# Designing a nanobody against SecB

The target was the preprotein translocase subunit SecB from Bacillota. The site considered here combined a stretch of strands with neighboring helix and loop residues, and the binder was a 121-residue nanobody. Every structure and binding outcome below was computed rather than measured.

Target sequence: MKEAKVTIGATNIKTFKYENSFAAKQGDPLKMAVKTQMAVRLNPEAPTTAMVLVKFETSDEEKKIMAMELETVTPVSVSTFVDNLDDVIKKKYFPQIMMAVNEKIRIASTVVGLNIQTPPVTFMYTEDAE

Starting nanobody: QVQLQESGGGLVQAGGSLRLSCTYSGQTSDIYAMGWFRQAPGKERETVATIEFYDGSTQYADAVKGRFTISRDNAKDTVYLEMNSLKPEDTAVYYCASSSSSRSGRRYDNWGQGTQVTVSS

Here is the predicted structure of the unmutated complex.
């Protein structure tokens, strides 16, 4: 079977939200929670295209002091129709996409003065059997 | 691999309420949606309610709309089914399931063991 060529477009910020009350005591580090959610949206009118959405959230555990949310969008196209394109993107191309997303997270964190380490890559790869 | 654990089933009088819980663990970045399903004796398993993880959108079977609520507590890695105004026809084994598919019309590929809900007259 002929393999389709997959093109990963530029990752752009769709939303960026940040709130900080600055109520944390000096010298008392905040315990931070991190959550990442992702979706692949297919376009029935252009079945060789998809949009990969990633939402990154970080906050103190009770969401009372600080919260940041970053949502990115990454377009993906293929040279010919691929059945289950969303699964193909998830299984083979999420690591590449998440490298770009993590760069946006790092930059946004720097802008707001947060010292966030880049999230680990483990959520980019599933351990599905072939 | 995703692991699912259900709790909260039991016996309840008609008109009563129960809350089912499903705690998920393992490779949770693979979860795109979760849902509650039920199977009554002699019947096919049916969808009760689903929730998409990205935007929180929900869908419900017609038979439970207005009575059941699916929700997610992201901090506790738990999905709930609040069941109110229970009827004897809600008696079934309720299953929690997760989907690793990002598309509409998802297959649910990880399943819990099920919890019995019995609604008496």
């Amino acid at each position: 079977m002929k393999e389709a060529k997959v093109t990963i477009g530029a990752t752009n910020i769709k939303t960026f939200k940040y709130e900080n009350s600055f109520a944390a005591k000096q010298g008392d580090p905040l315990k931070m929670a991190v959550k990442t959610q992702m979706a692949v949206r297919l376009n029935p009118e252009a079945p060789t295209t998809a949009m990969v959405l990633v939402k990154f959230e970080t906050s103190d555990e009770e969401k009372k002091i600080m919260a940041m949310e970053l949502e990115t969008v990454t377009p993906v196209s293929v040279s010919t129709f691929v059945d289950n394109l969303d699964d193909v993107i998830k299984k083979k191309y999420f690591p590449q996409i998440m490298m770009a997303v993590n760069e946006k997270i790092r930059i946004a964190s720097t802008v707001v003065g947060l010292n966030i380490q880049t999230p680990p890559v483990t959520f980019m790869y599933t351990e599905d059997a072939e | 691999q995703v692991q699912l654990q259900e709790s909260g089933g039991g016996l309840v009088q008609a008109g009563g309420s129960l809350r089912l819980s499903c705690t998920y663990s393992g490779q949770t970045s693979d979860i795109y949606a979760m849902g509650w399903f039920r199977q009554a004796p002699g019947k096919e398993r049916e969808t009760v309610a689903t929730i998409e993880f990205y935007d929180g959108s929900t869908q419900y079977a017609d038979a439970v709309k207005g009575r059941f609520t699916i929700s997610r507590d992201n901090a506790k890695d738990t999905v709930y089914l609040e069941m109110n105004s229970l009827k004897p026809e809600d008696t079934a084994v309720y299953y929690c399931a997760s989907s690793s598919s990002s598309r509409s019309g998802r297959r649910y590929d990880n399943w819990g063991q099920g919890t019995q809900v019995t609604v008496s007259s």

On the target, the strands contributed K35 through L42, L53, K55 and E57; the helices D86, D87, K90 and F94; and the loops N84, T122 and D128. Numbering is sequential along each chain and follows no antibody scheme. Each variant was made from, and compared with, the best design so far, called the template.

1. As far as predicted binding went, swapping S to V at position 29 in CDR1 and Y to I at position 54 in CDR2 was detrimental. Neither the starting design nor this variant could be placed reliably on the target, so no contacts explained the result.

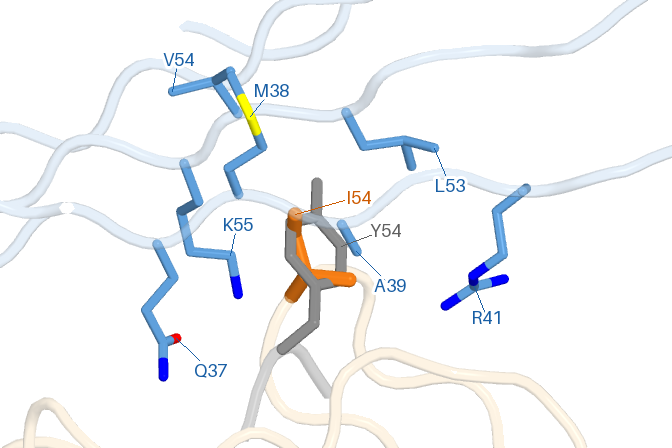
Y to I at position 54, with the old side chain gray, the new one orange and target residues, including Q37, M38 and L53, blue. Throughout, dashed lines are the polar contacts of just the one model drawn; the text goes by what most predictions agree on, which may be fewer bonds.

2. The predicted effect of F to Y at position 53 in CDR2, with S to K at position 102 in CDR3, was detrimental. The binding mode remained uncertain, and neither the added hydroxyl nor the added charge could be singled out.

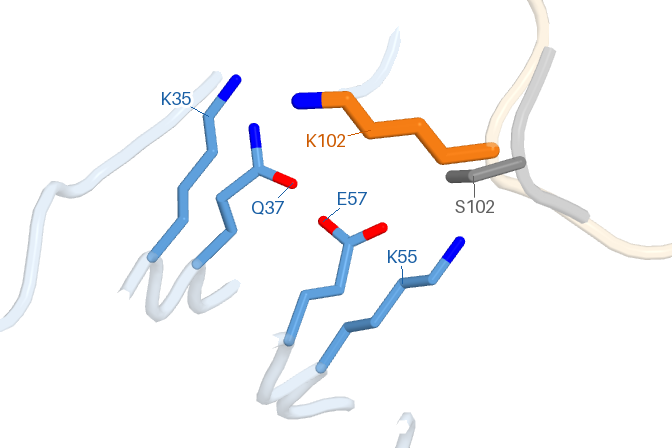
S to K at position 102 near target K35, K55 and E57, with the old binder laid onto the new pose.

3. Four swaps were evaluated together: D to L at position 30 and Y to F at 32 in CDR1, with S to R at 101 and S to T at 102 in CDR3. The computed call was unfavorable, again without a dependable interface to interpret.

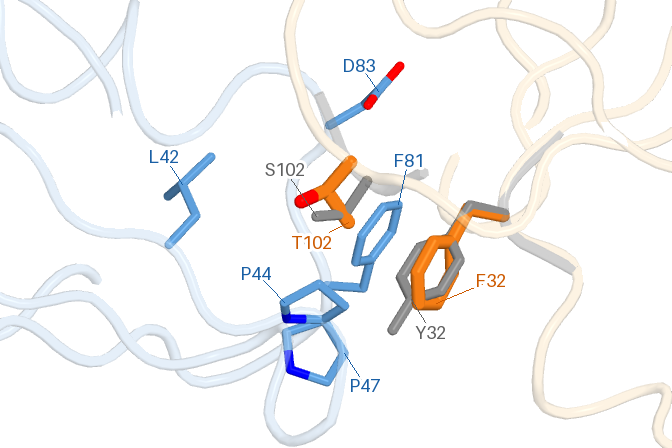
Y to F at position 32 and S to T at 102 near target L42, P44 and F81, with the old binder laid onto the new pose.

4. With S to M at position 102 alone, predicted binding suffered. The longer, hydrophobic side chain left the pose unresolved.

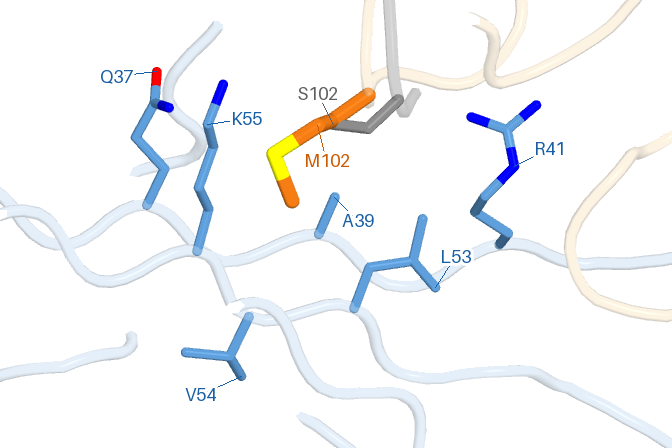
S to M at position 102 near target Q37, A39 and L53, with the old binder laid onto the new pose.

5. For modelled binding, Y to L at position 32 with F to E at position 53 was detrimental. Two aromatic rings were removed, no trustworthy pose emerged, and the starting design remained the template.

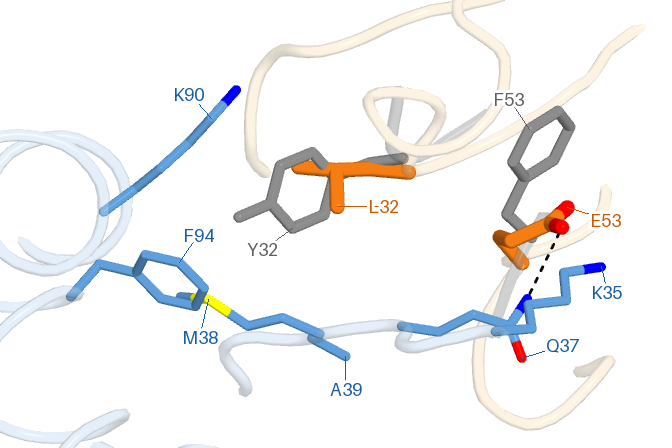
Y to L at position 32 and F to E at 53, with target Q37, M38 and K90.

6. The effect of Y to L at position 32 alone on predicted binding was strongly favorable. A defined pose appeared, with binder L32 resting against target M38 and K90. Leucine plausibly suited the nonpolar surface formed by methionine and the hydrocarbon stem of lysine. Variant 5 differed only by glutamate at position 53, which marked that swap as harmful in this background. The L32 design became the template.

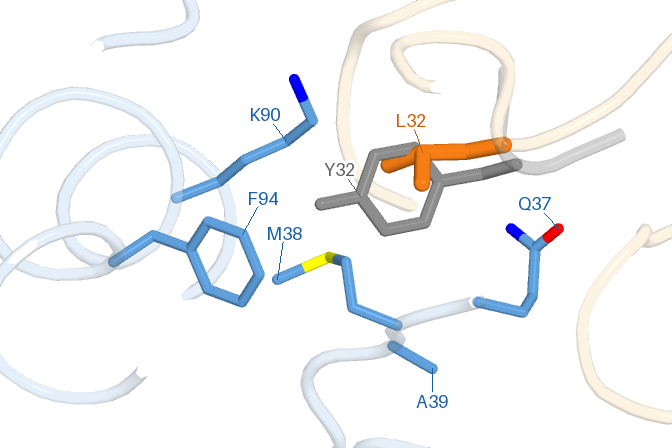
Y to L at position 32, with target M38, K90 and F94.

7. S to V at position 29 and D to Y at position 30 were evaluated together, and the prediction was strongly unfavorable. Binder S29 had made no consistent contact, and D30 had only grazed target K90, M124 and Y125, yet the defined pose was lost. These contacts did not explain the drop; the pair may have helped shape CDR1.

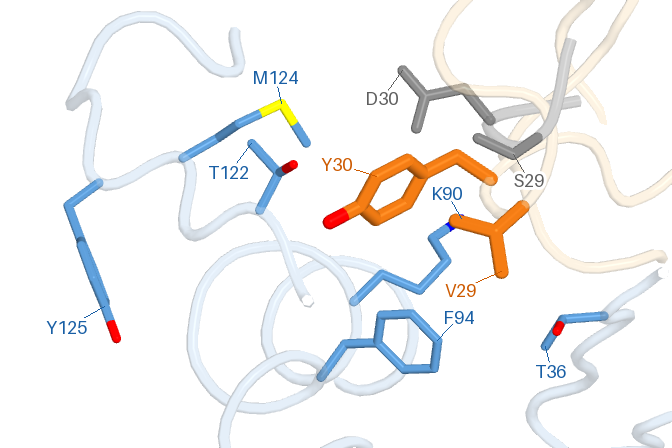
S to V at position 29 and D to Y at 30, with target K90, M124 and Y125.

8. With R to V at position 103 in CDR3, predicted binding was essentially unaffected. The swap removed a positive charge near target R41 and kept a hydrogen bond from the binder backbone to target D86. The backbone apparently mattered more than the side chain here. The template kept its arginine.

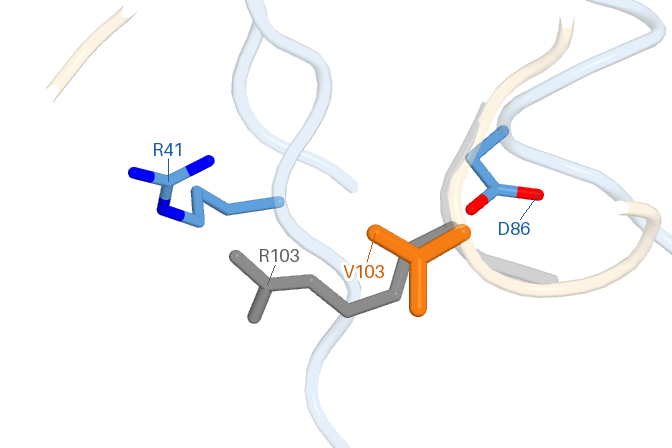
R to V at position 103, with target R41 and D86.

9. As far as predicted binding went, S to G at position 102 was about neutral. Serine had packed against target D86 and D87 and hydrogen-bonded to the D86 backbone. Glycine retained only the bond from its own backbone to D87, suggesting that the serine side chain was dispensable. The template stayed unchanged.

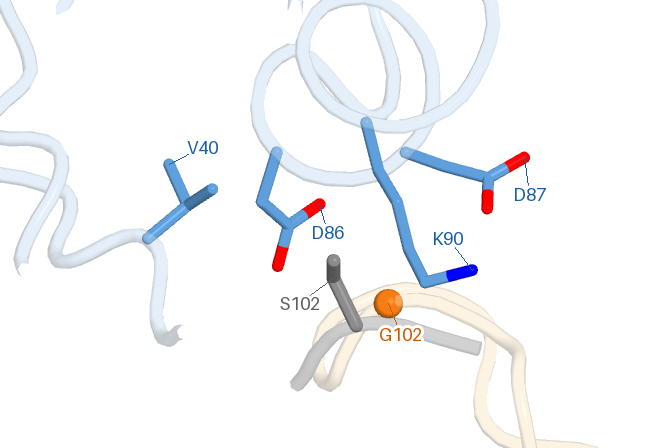
S to G at position 102, with target D86, D87 and K90.

10. The computed effect of S to W at position 101 was severely detrimental. Serine had merely brushed target D87, but with tryptophan the nanobody no longer docked convincingly. The large ring may have found too little room.

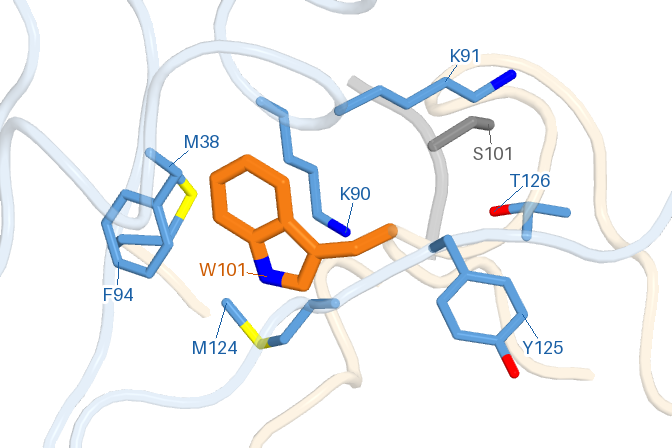
S to W at position 101 near target K90, F94 and Y125, with the variant laid onto the earlier pose.

11. L to Y at position 32, G to D at 56 in CDR2, and S to G at both 102 and 104 were evaluated together, and the computed call was strongly unfavorable. The pose became uncertain. Binder G56 had lacked steady contacts, and glycine at 102 had been tolerated alone. Suspicion therefore fell on losing L32, which had packed against target M38 and K90, and S104, which had touched target N84 and hydrogen-bonded to D86.

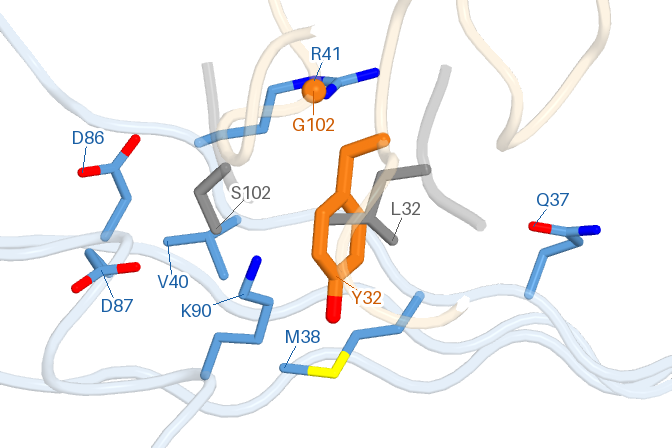
L to Y at position 32 and S to G at 102, with target M38, D87 and K90.

12. With L to I at position 32 and S to A at position 104, predicted binding suffered greatly, and no reliable pose remained. Isoleucine branches closer to the backbone than leucine and may have fitted target M38 and K90 poorly, while alanine lacked a hydroxyl to offer target D86. Either swap could have been responsible.

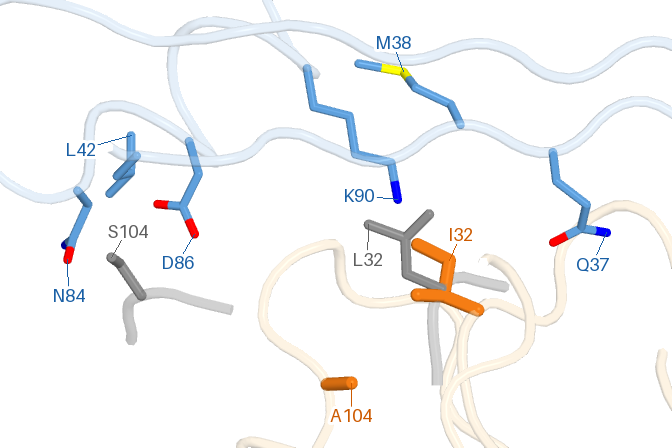
L to I at position 32 and S to A at 104, with target M38, N84, D86 and K90.

13. For modelled binding, L to W at position 32 with G to N at position 105 in CDR3 was beneficial. Tryptophan kept the packing against target M38 and K90 and extended it to A39, V40 and F94. Where glycine had skimmed target N84, asparagine lay against D87 and hydrogen-bonded to it. The pose shifted: binder I31 lost a backbone hydrogen bond to target Q37, binder F53 lost its packing there, and binder S102 traded its bond to the D86 backbone for one to D87. Broader hydrophobic coverage probably helped, although neither swap was tested alone. Both entered the template.

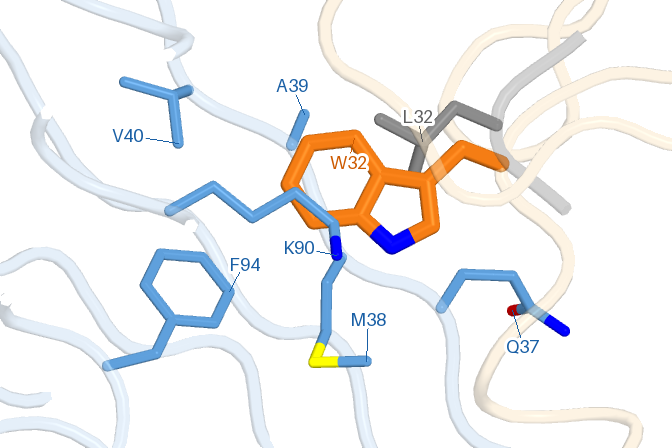
L to W at position 32, with target M38, V40, K90 and F94.

14. The predicted effect of W to L at position 32, Y to F at 54, D to S at 55 and N to G at 105 was severely detrimental, leaving no dependable pose. Besides undoing the previous swaps, this removed the hydroxyl of binder Y54, which had hydrogen-bonded to target E71, and the charge of binder D55, which had paired with target R41. Variant 6 had docked with L32 and G105, so the two CDR2 swaps were implicated.

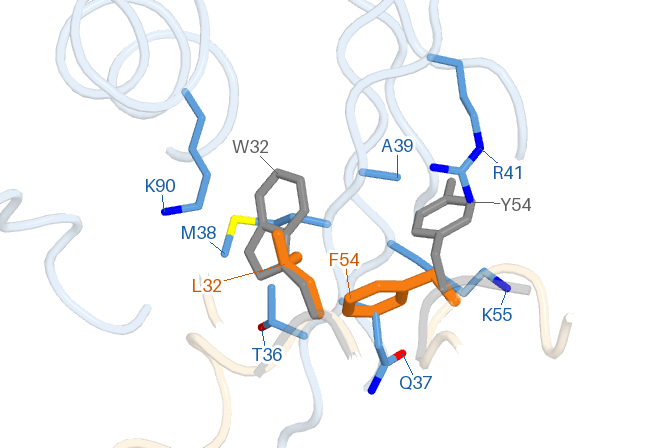
Y to F at position 54 and W to L at 32 near target M38, R41 and K90, with the variant laid onto the earlier pose.

15. Y to I at position 54, G to D at 56, S to G at 102 and D to K at 109 in CDR3 were evaluated together, and the prediction was favorable. Isoleucine kept tyrosine's packing against target Q37, M38, A39 and L53 but gave up V54, K55 and E71. Position 56 still made no steady contact, and G102 held target D87 through its backbone alone. Lysine at 109 formed a salt bridge with target D128, where aspartate had made no lasting contact. Binder R103, S104 and R107 gained bonds to target D86, N84 and D87 respectively, and R103 no longer sat close to target R41, though S104 and N105 lost some packing. Better charge matching was a plausible cause, but no swap was isolated. All four were carried forward.

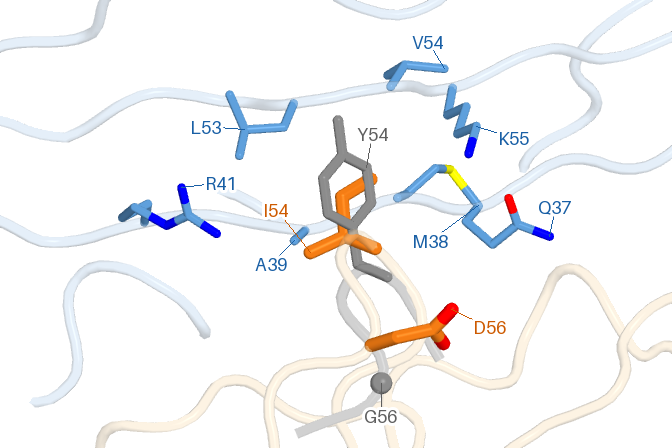
Y to I at position 54 and G to D at 56, with target Q37, M38, A39 and L53.

Variant 15 was the best design overall, with a confidently modelled interface and far better predicted binding than the start. It differed from the start by W32, I54, D56, G102, N105 and K109.

Final nanobody: QVQLQESGGGLVQAGGSLRLSCTYSGQTSDIWAMGWFRQAPGKERETVATIEFIDDSTQYADAVKGRFTISRDNAKDTVYLEMNSLKPEDTAVYYCASSSSGRSNRRYKNWGQGTQVTVSS

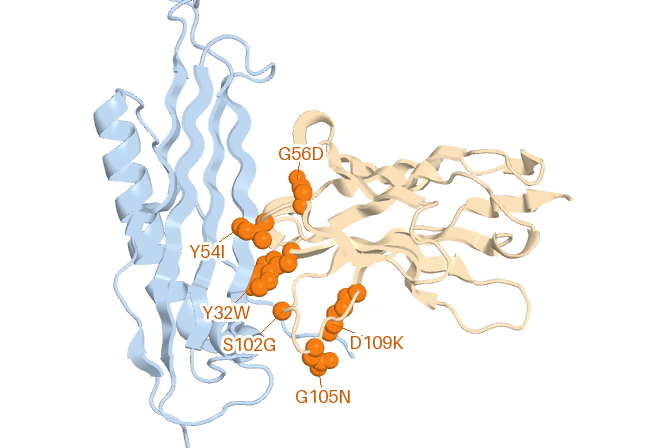
The final complex, with the target pale blue, the binder pale orange and side chains that differ from the start as orange spheres.

The predictions favored a hydrophobic center with polar edges. Binder position 32 did well with leucine, and with tryptophan alongside N105, against target M38 and K90. Tyrosine or isoleucine at 54 covered the adjacent strands, although isoleucine had not rescued the undocked start. In CDR3, the backbone at 100 and 102 through 104, with the S104 hydroxyl, bonded to target N84, D86, D87 and K90. Positive side chains at 107 and 109 met target D87 and D128, while framework N74 and D77 engaged target K35.

The predictions argued against tyrosine at 32, glutamate at 53 and tryptophan at 101. Less directly, because the swaps came in groups, they favored keeping binder S29, D30, D55 and S104 and avoiding isoleucine at 32.